A binding site laid along helices, with exposed aromatic and aliphatic side chains set among charged ones, poses a problem of chemical matching: a partner has to cover the nonpolar surface while accommodating the charges around it. Such a site lies on the lysozyme inhibitor LprI N-terminal domain-containing protein from Pseudomonas, approached here with a 63-residue minibinder built from two helices. Nothing was measured in the laboratory, and all structures and effects described come from computational prediction.

The target sequence is: MRYEAAPANAAAHASPESAQPESETDLNQNRAEQCRKELDVLKVYNKASYVKYEAEYQAIAAKTAKYMEIKDSLGSDLNYMVMPAYQFQIREFCFRVKTRLSELVLRQAK

The starting binder sequence is: MSVEEVEREFLRSLDSEFEFIGRKLRRAVERGDERALRAVLRYQRRKLRRMLRDYERELRRAA

Here is the predicted structure of the unmutated complex.
């Protein structure tokens, strides 16, 4: 199979006012804020889960902070391999927090 | 394709994948389907491993 070979149109129908590029820093801050909010809400629903996930969050944050301190001293080959792994780790963790919170909310609504 | 482009495409694929599984999660919650919630997590783990392996492969080809 194949996707459509021609989304052909260059004739951009992109809406002009929404074409502003978002900075990666803004996107990362928004994700971090959302993850922190959800983790804090988890505390309200289930303290044992909160303690477990908060400890994991702190471990991930510490490893990420150490990498960020030294990344400018690393060669680009290493950074291309390592930086996406850290981005994966935090995003995968935050998705697990969201899923656990969703599960607890769902159980309470029943 | 440069290593920078490979990285950029990988990160873009990550965004798409997390958006996709986020929608699956939301639908599972709307249906009250706890089994689907856990299935989303298992799918994500397998998919992320595959994406990382593919990324490593593409970096080697670009280097």
């Amino acid at each position: 199979m194949r996707y459509e070979a021609a989304p052909a149109n260059a004739a951009a129908h992109a809406s002009p006012e929404s074409a502003q590029p978002e900075s990666e820093t803004d996107l990362n801050q928004n994700r971090a804020e959302q993850c922190r909010k959800e983790l804090d809400v988890l505390k309200v629903y289930n303290k044992a889960s909160y303690v477990k996930y908060e400890a994991e969050y702190q471990a991930i944050a510490a490893k990420t902070a150490k990498y960020m301190e030294i990344k400018d001293s690393l060669g680009s080959d290493l950074n291309y391999m390592v930086m996406p792994a850290y981005q994966f780790q935090i995003r995968e963790f935050c998705f697990r927090v969201k899923t656990r919170l969703s599960e607890l909310v769902l159980r309470q609504a029943k | 394709m440069s290593v920078e482009e490979v990285e950029r495409e990988f990160l873009r694929s990550l965004d798409s994948e997390f958006e996709f599984i986020g929608r699956k999660l939301r639908r599972a919650v709307e249906r009250g389907d706890e089994r689907a919630l856990r299935a989303v997590l298992r799918y994500q783990r397998r998919k992320l491993r595959r994406m990382l392996r593919d990324y490593e492969r593409e970096l080697r080809r670009a280097a």

In the starting model, the binder's termini lie by Tyr80 and Met81 of the target, its middle crosses the target's Phe88 and Phe95, and the turn between its helices approaches the target's Glu103 and Arg107. Every substitution is made in the binder, and each design is compared with the template, the best sequence up to that point.

The first design changes leucine 11 to glutamate and leucine 25 to phenylalanine, and it ranks lower than the template. No reliable pose emerges. In the template, Leu11 only grazes the target, whereas Leu25 rests against the target's Phe95, Lys98 and Thr99. A rigid ring may fit poorly there, although the added charge could equally be responsible.

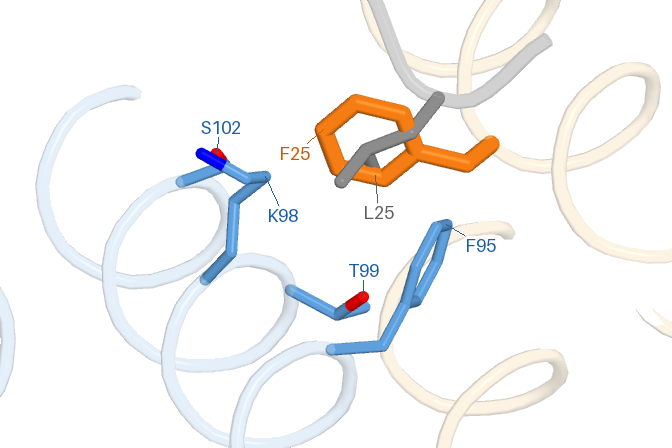
Leucine 25 to phenylalanine beside target Phe95, Lys98 and Thr99, with the old side chain gray, the new one orange and target residues blue. In every panel, a dashed line is a polar contact in that particular model; only those that persist from model to model count as bonds in the text.

Changing glutamate 7 to lysine and phenylalanine 10 to tyrosine is computed to be strongly unfavorable. The original residues cover the target's Tyr80, Pro84 and Phe88, and the variant cannot be placed with confidence. Either the charge reversal or a hydroxyl pressed against nonpolar surface might account for this.

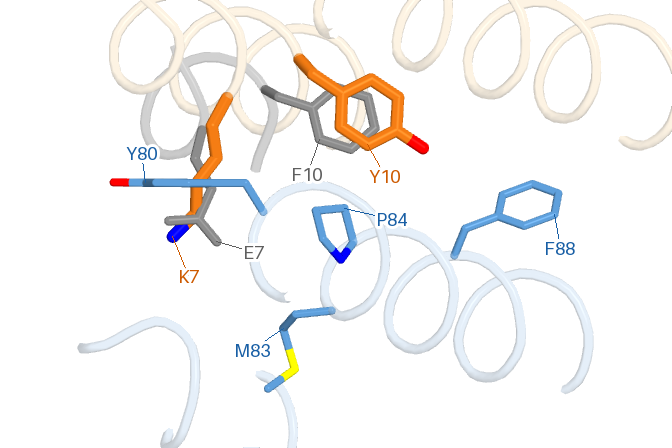
Glutamate 7 to lysine and phenylalanine 10 to tyrosine, with target Tyr80, Pro84 and Phe88.

With leucine 48 to isoleucine alone, predicted affinity decreases. Leucine reaches the target's Phe88 and Glu92, while isoleucine retains only Phe88, and contacts along the first helix are rearranged. Since the two residues are isomers, shape is the likely cause: branching next to the backbone appears to suit this position less well.

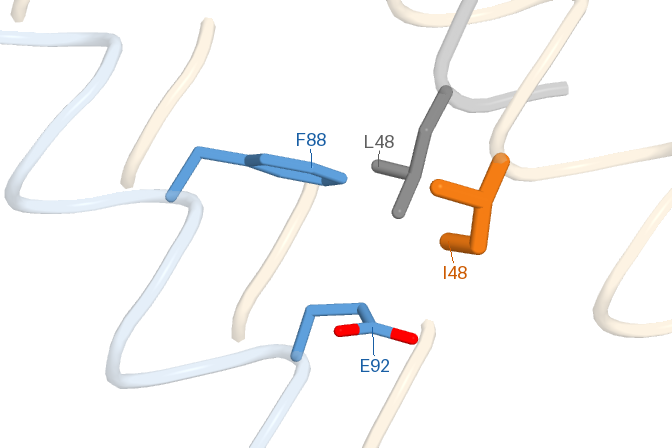
Leucine 48 to isoleucine, with target Phe88 and Glu92.

The substitution of leucine 14 to lysine scores far below the template. Leu14 lies against the target's Phe88, and with lysine the binding mode becomes uncertain. A plausible reading is that an ammonium group is costly to bury against this ring, particularly with the target's positive Arg91 nearby.

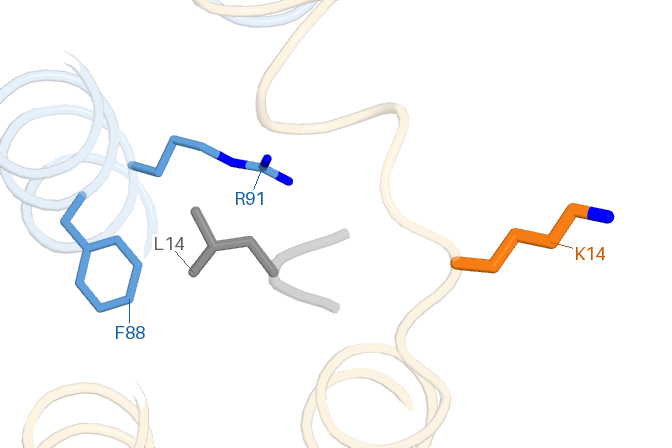
Leucine 14 to lysine, overlaid on the earlier pose, with target Phe88 and Arg91.

A design combining phenylalanine 18 to glutamine, leucine 25 to phenylalanine and glutamine 44 to glutamate comes out behind in the prediction. All three original residues touch the target's Phe95, and Phe18 also spans its Arg91 and Glu92. A more polar, reshaped surface may cover Phe95 poorly, but without a dependable pose this remains conjecture.

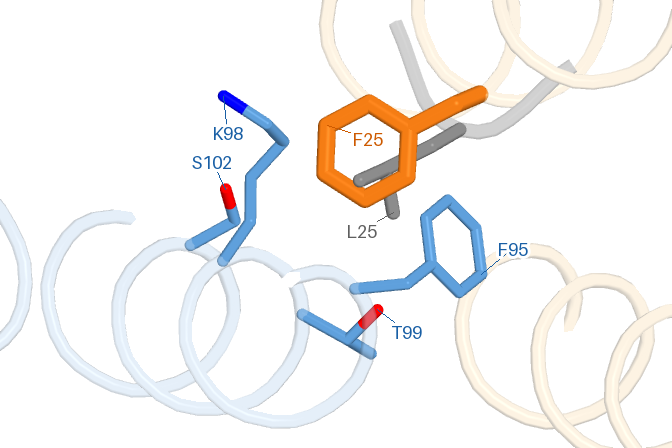
Leucine 25 to phenylalanine, with target Phe95, Lys98, Thr99 and Ser102.

When isoleucine 21 is changed to methionine, predicted affinity increases. Both side chains contact the target's Phe95, and the salt bridge from binder Arg38 to target Glu103 disappears, so the contacts do not explain the gain. Flexible, polarizable methionine may simply conform better to the ring. Met21 is carried into the template.

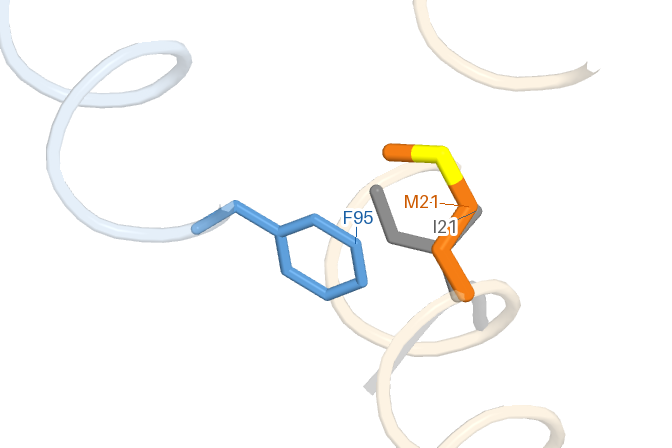
Isoleucine 21 to methionine, with target Phe95.

The pairing of leucine 25 to serine with leucine 41 to threonine is computed to be unfavorable. Ser25 scarcely reaches the target's Phe95 and Thr99 and loses Lys98, while Thr41 only brushes Thr99, on which Leu41 had rested. These short polar side chains probably leave open the space that the leucines filled.

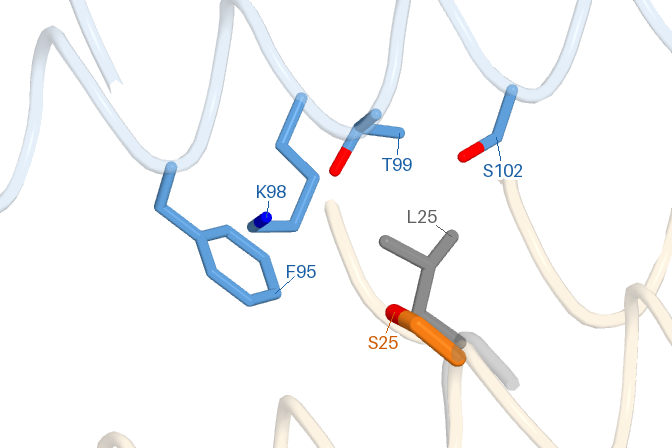
Leucine 25 to serine, with target Phe95, Lys98 and Thr99.

Together, glutamate 7 to tyrosine, leucine 37 to valine and glutamine 44 to alanine rank higher than the template. Tyr7 keeps the target's Tyr80 and Pro84 and extends to Met83, a patch chemically suited to a ring. Val37 loosens its contact with target Glu103, although the salt bridge from binder Arg38 returns. Ala44 remains against target Phe95 but gives up a hydrogen bond to the backbone of Glu92. The individual contributions cannot be separated, and all three substitutions enter the template.

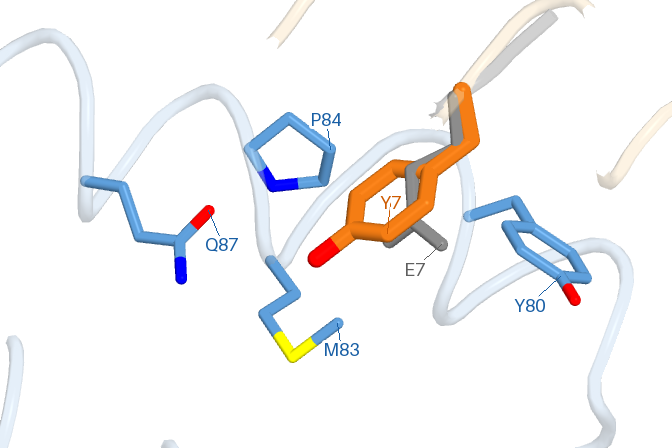
Glutamate 7 to tyrosine, with target Tyr80, Met83 and Pro84.

Predicted affinity decreases sharply with tyrosine 7 to phenylalanine, phenylalanine 18 to tyrosine and valine 29 to glycine. No trustworthy complex is obtained. One hydroxyl is removed near the target's Tyr80 and another added near its Glu92 and Phe95. Val29 makes little contact, but glycine could weaken the first helix, so any of the three might contribute.

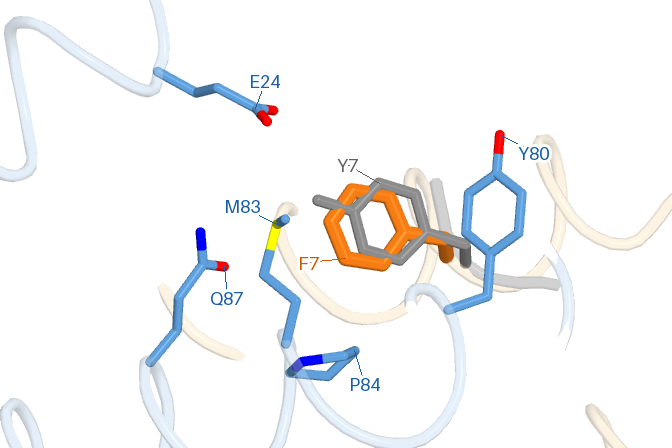
Tyrosine 7 to phenylalanine, with target Tyr80, Met83, Pro84 and Gln87.

The design carrying phenylalanine 18 to arginine, methionine 21 to glutamate and glutamate 34 to valine ranks much lower. Charges replace two nonpolar neighbors of the target's Phe95, and the carboxylate that paired with its Arg107 is removed. Both changes are chemically plausible penalties, though the pose is too uncertain to distinguish them.

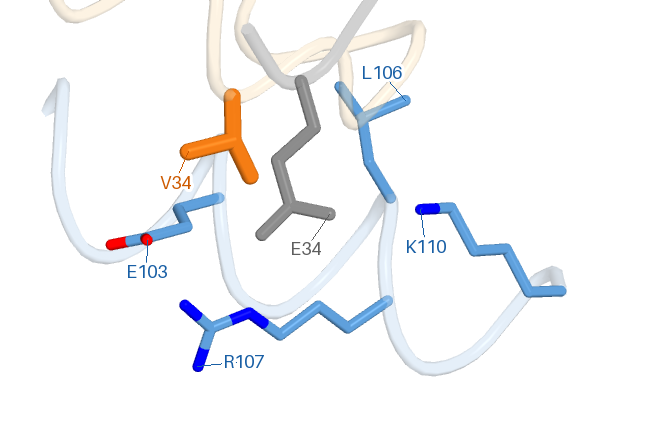
Glutamate 34 to valine, overlaid on the earlier pose, with target Glu103 and Arg107.

Introducing glutamate 4 to leucine, phenylalanine 18 to glutamate and leucine 41 to glutamate gives a design that scores below the template. Leu4 settles onto the target's Tyr80, and Glu18 forms salt bridges with its Arg31 and Arg91. However, position 18 no longer covers target Glu92 and Phe95, and position 41 keeps Thr99 but loses Arg96. The new ion pairs apparently do not repay the lost packing.

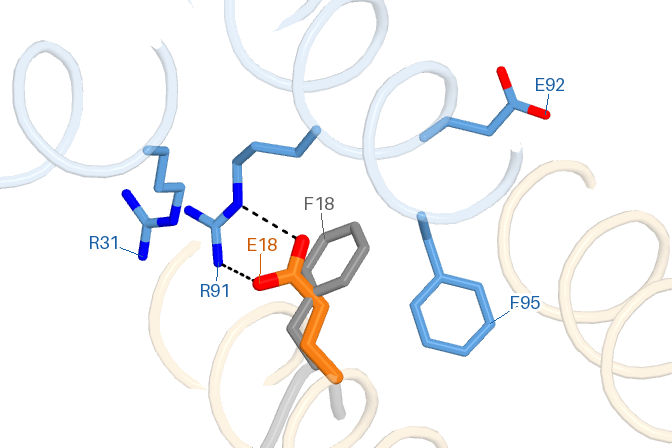
Phenylalanine 18 to glutamate, with target Arg31, Arg91, Glu92 and Phe95.

On its own, aspartate 33 to valine comes out far behind in the prediction and yields no credible pose. Asp33 sits in the binder's loop and hardly meets the target's Leu106, so interface contacts offer little explanation. Aspartate often stabilizes turns and caps helices, and valine may disturb the binder's own fold.

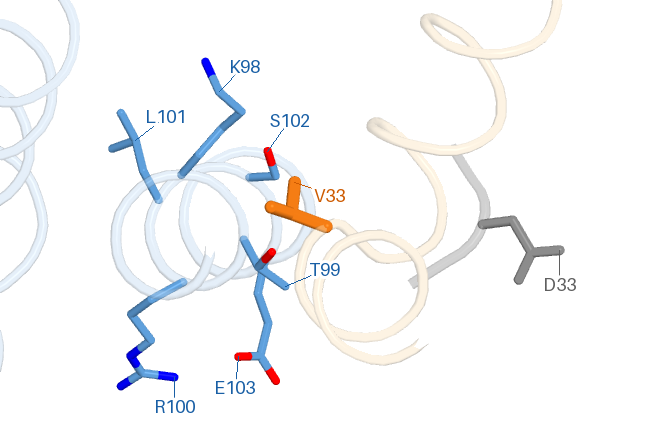
Aspartate 33 to valine, overlaid on the earlier pose, with target residues Lys98 through Glu103.

For leucine 25 to glutamine with glutamate 34 to aspartate, the computed effect is unfavorable. Gln25 hydrogen bonds to the target's Thr99 and retains Lys98, but leaves Phe95. Asp34 escapes the like charge of target Glu103 and pairs with both Arg107 and Lys110, while binder Arg38 comes near the target's similarly charged Arg100. That repulsion, or the uncovering of Phe95, may outweigh the added polar interactions.

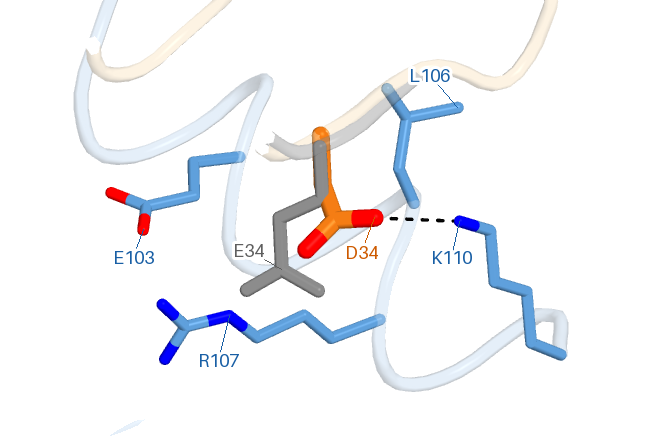
Glutamate 34 to aspartate, with the old binder overlaid on the new pose, beside target Glu103, Arg107 and Lys110.

Changing valine 3 to leucine and tyrosine 55 to tryptophan is computed to be strongly favorable. Leu3 extends from the target's Tyr80 to its Asp77 and Met81. Trp55 lacks the hydrogen bond that tyrosine made to the backbone of target Tyr80, but spreads over Met81, Pro84 and Ala85. Binder Phe10 and Leu11 also gain packing, although Leu59 leaves Tyr80. Broader nonpolar coverage is the likely benefit, and the pair joins the template.

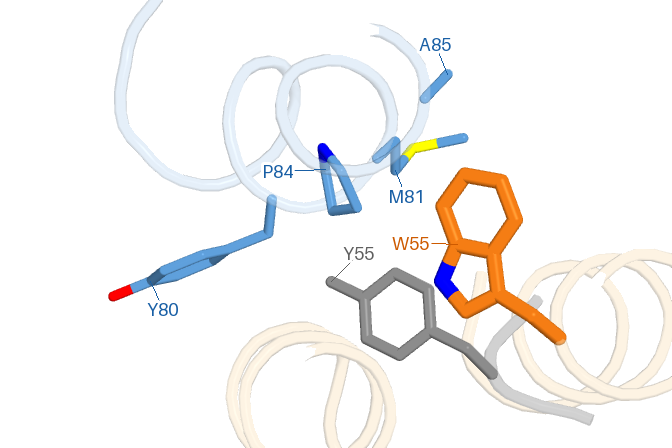
Tyrosine 55 to tryptophan, with target Tyr80, Met81, Pro84 and Ala85.

The combination of glutamate 4 to glutamine, glutamate 34 to phenylalanine and arginine 45 to valine scores far below the template. Its placement on the target is unresolved. Phenylalanine cannot reproduce the salt bridge from Glu34 to target Arg107, and valine favors a helix less than arginine does. The change beside target Tyr80 is milder but cannot be excluded as a cause.

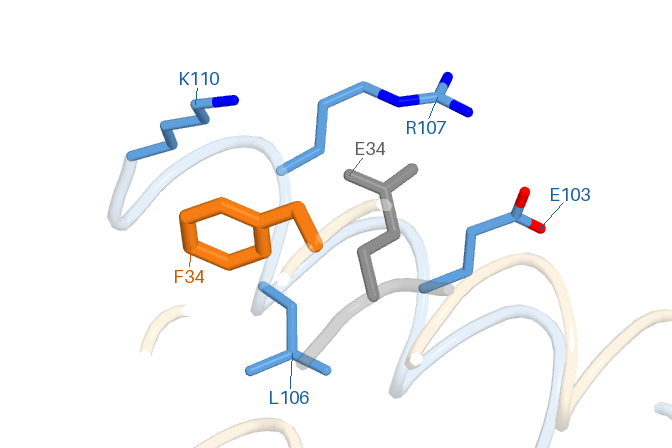
Glutamate 34 to phenylalanine, with target Glu103, Leu106, Arg107 and Lys110.

With leucine 3 to arginine, phenylalanine 18 to isoleucine and tryptophan 55 to tyrosine, predicted affinity decreases greatly. The model finds no convincing arrangement. These substitutions put a charge near the target's Met81, shrink the ring over its Pro84 and remove the ring beside its Phe95, which may weaken the end and the center of the interface at once.

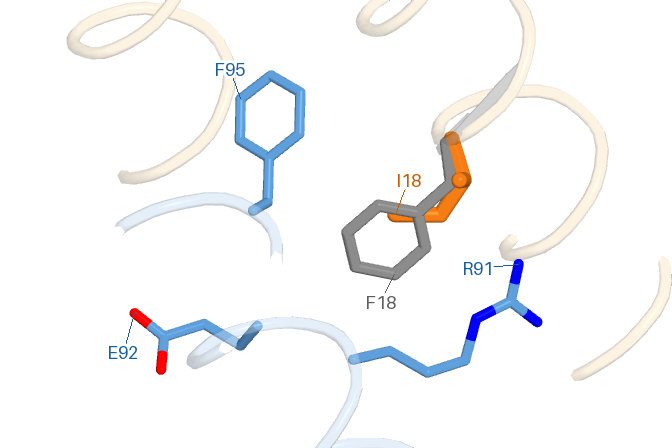
Phenylalanine 18 to isoleucine, overlaid on the earlier pose, with target Arg91, Glu92 and Phe95.

The best design overall is the one that introduced Leu3 and Trp55, with Tyr7, Met21, Val37 and Ala44 inherited from earlier templates. It ranks far higher than the starting binder, and its interface is predicted with confidence.

Its sequence is: MSLEEVYREFLRSLDSEFEFMGRKLRRAVERGDERAVRAVLRYARRKLRRMLRDWERELRRAA

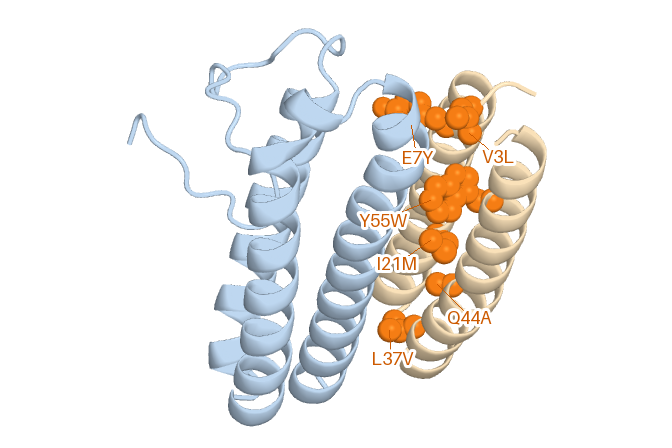
The final complex, with the target pale blue, the binder pale orange and side chains that differ from the start as orange spheres.

For this target, the predictions favor continuous nonpolar coverage from Tyr80 to Phe95. The target's Tyr80, Met81 and Pro84 are best met by large aliphatic and aromatic side chains, here the binder's Leu3, Tyr7 and Trp55. Target Phe88 is served by Phe10, Leu14, Leu48 and Leu52, and target Phe95 by Phe18, Met21 and Leu25, with binder Leu41 covering the nearby Thr99. Charges are favored at the margins, where binder Asp15, Glu34 and Arg38 pair with target Arg91, Arg107 and Glu103, respectively.

Single substitutions support methionine over isoleucine at binder position 21 and argue against lysine at 14, isoleucine at 48 and valine in place of the loop's Asp33. Every design that replaced Phe18, Leu25 or Glu34 also ranked lower, although each carried other changes. More generally, the predictions discourage giving up packing on the target's Phe95 in exchange for a new salt bridge or hydrogen bond.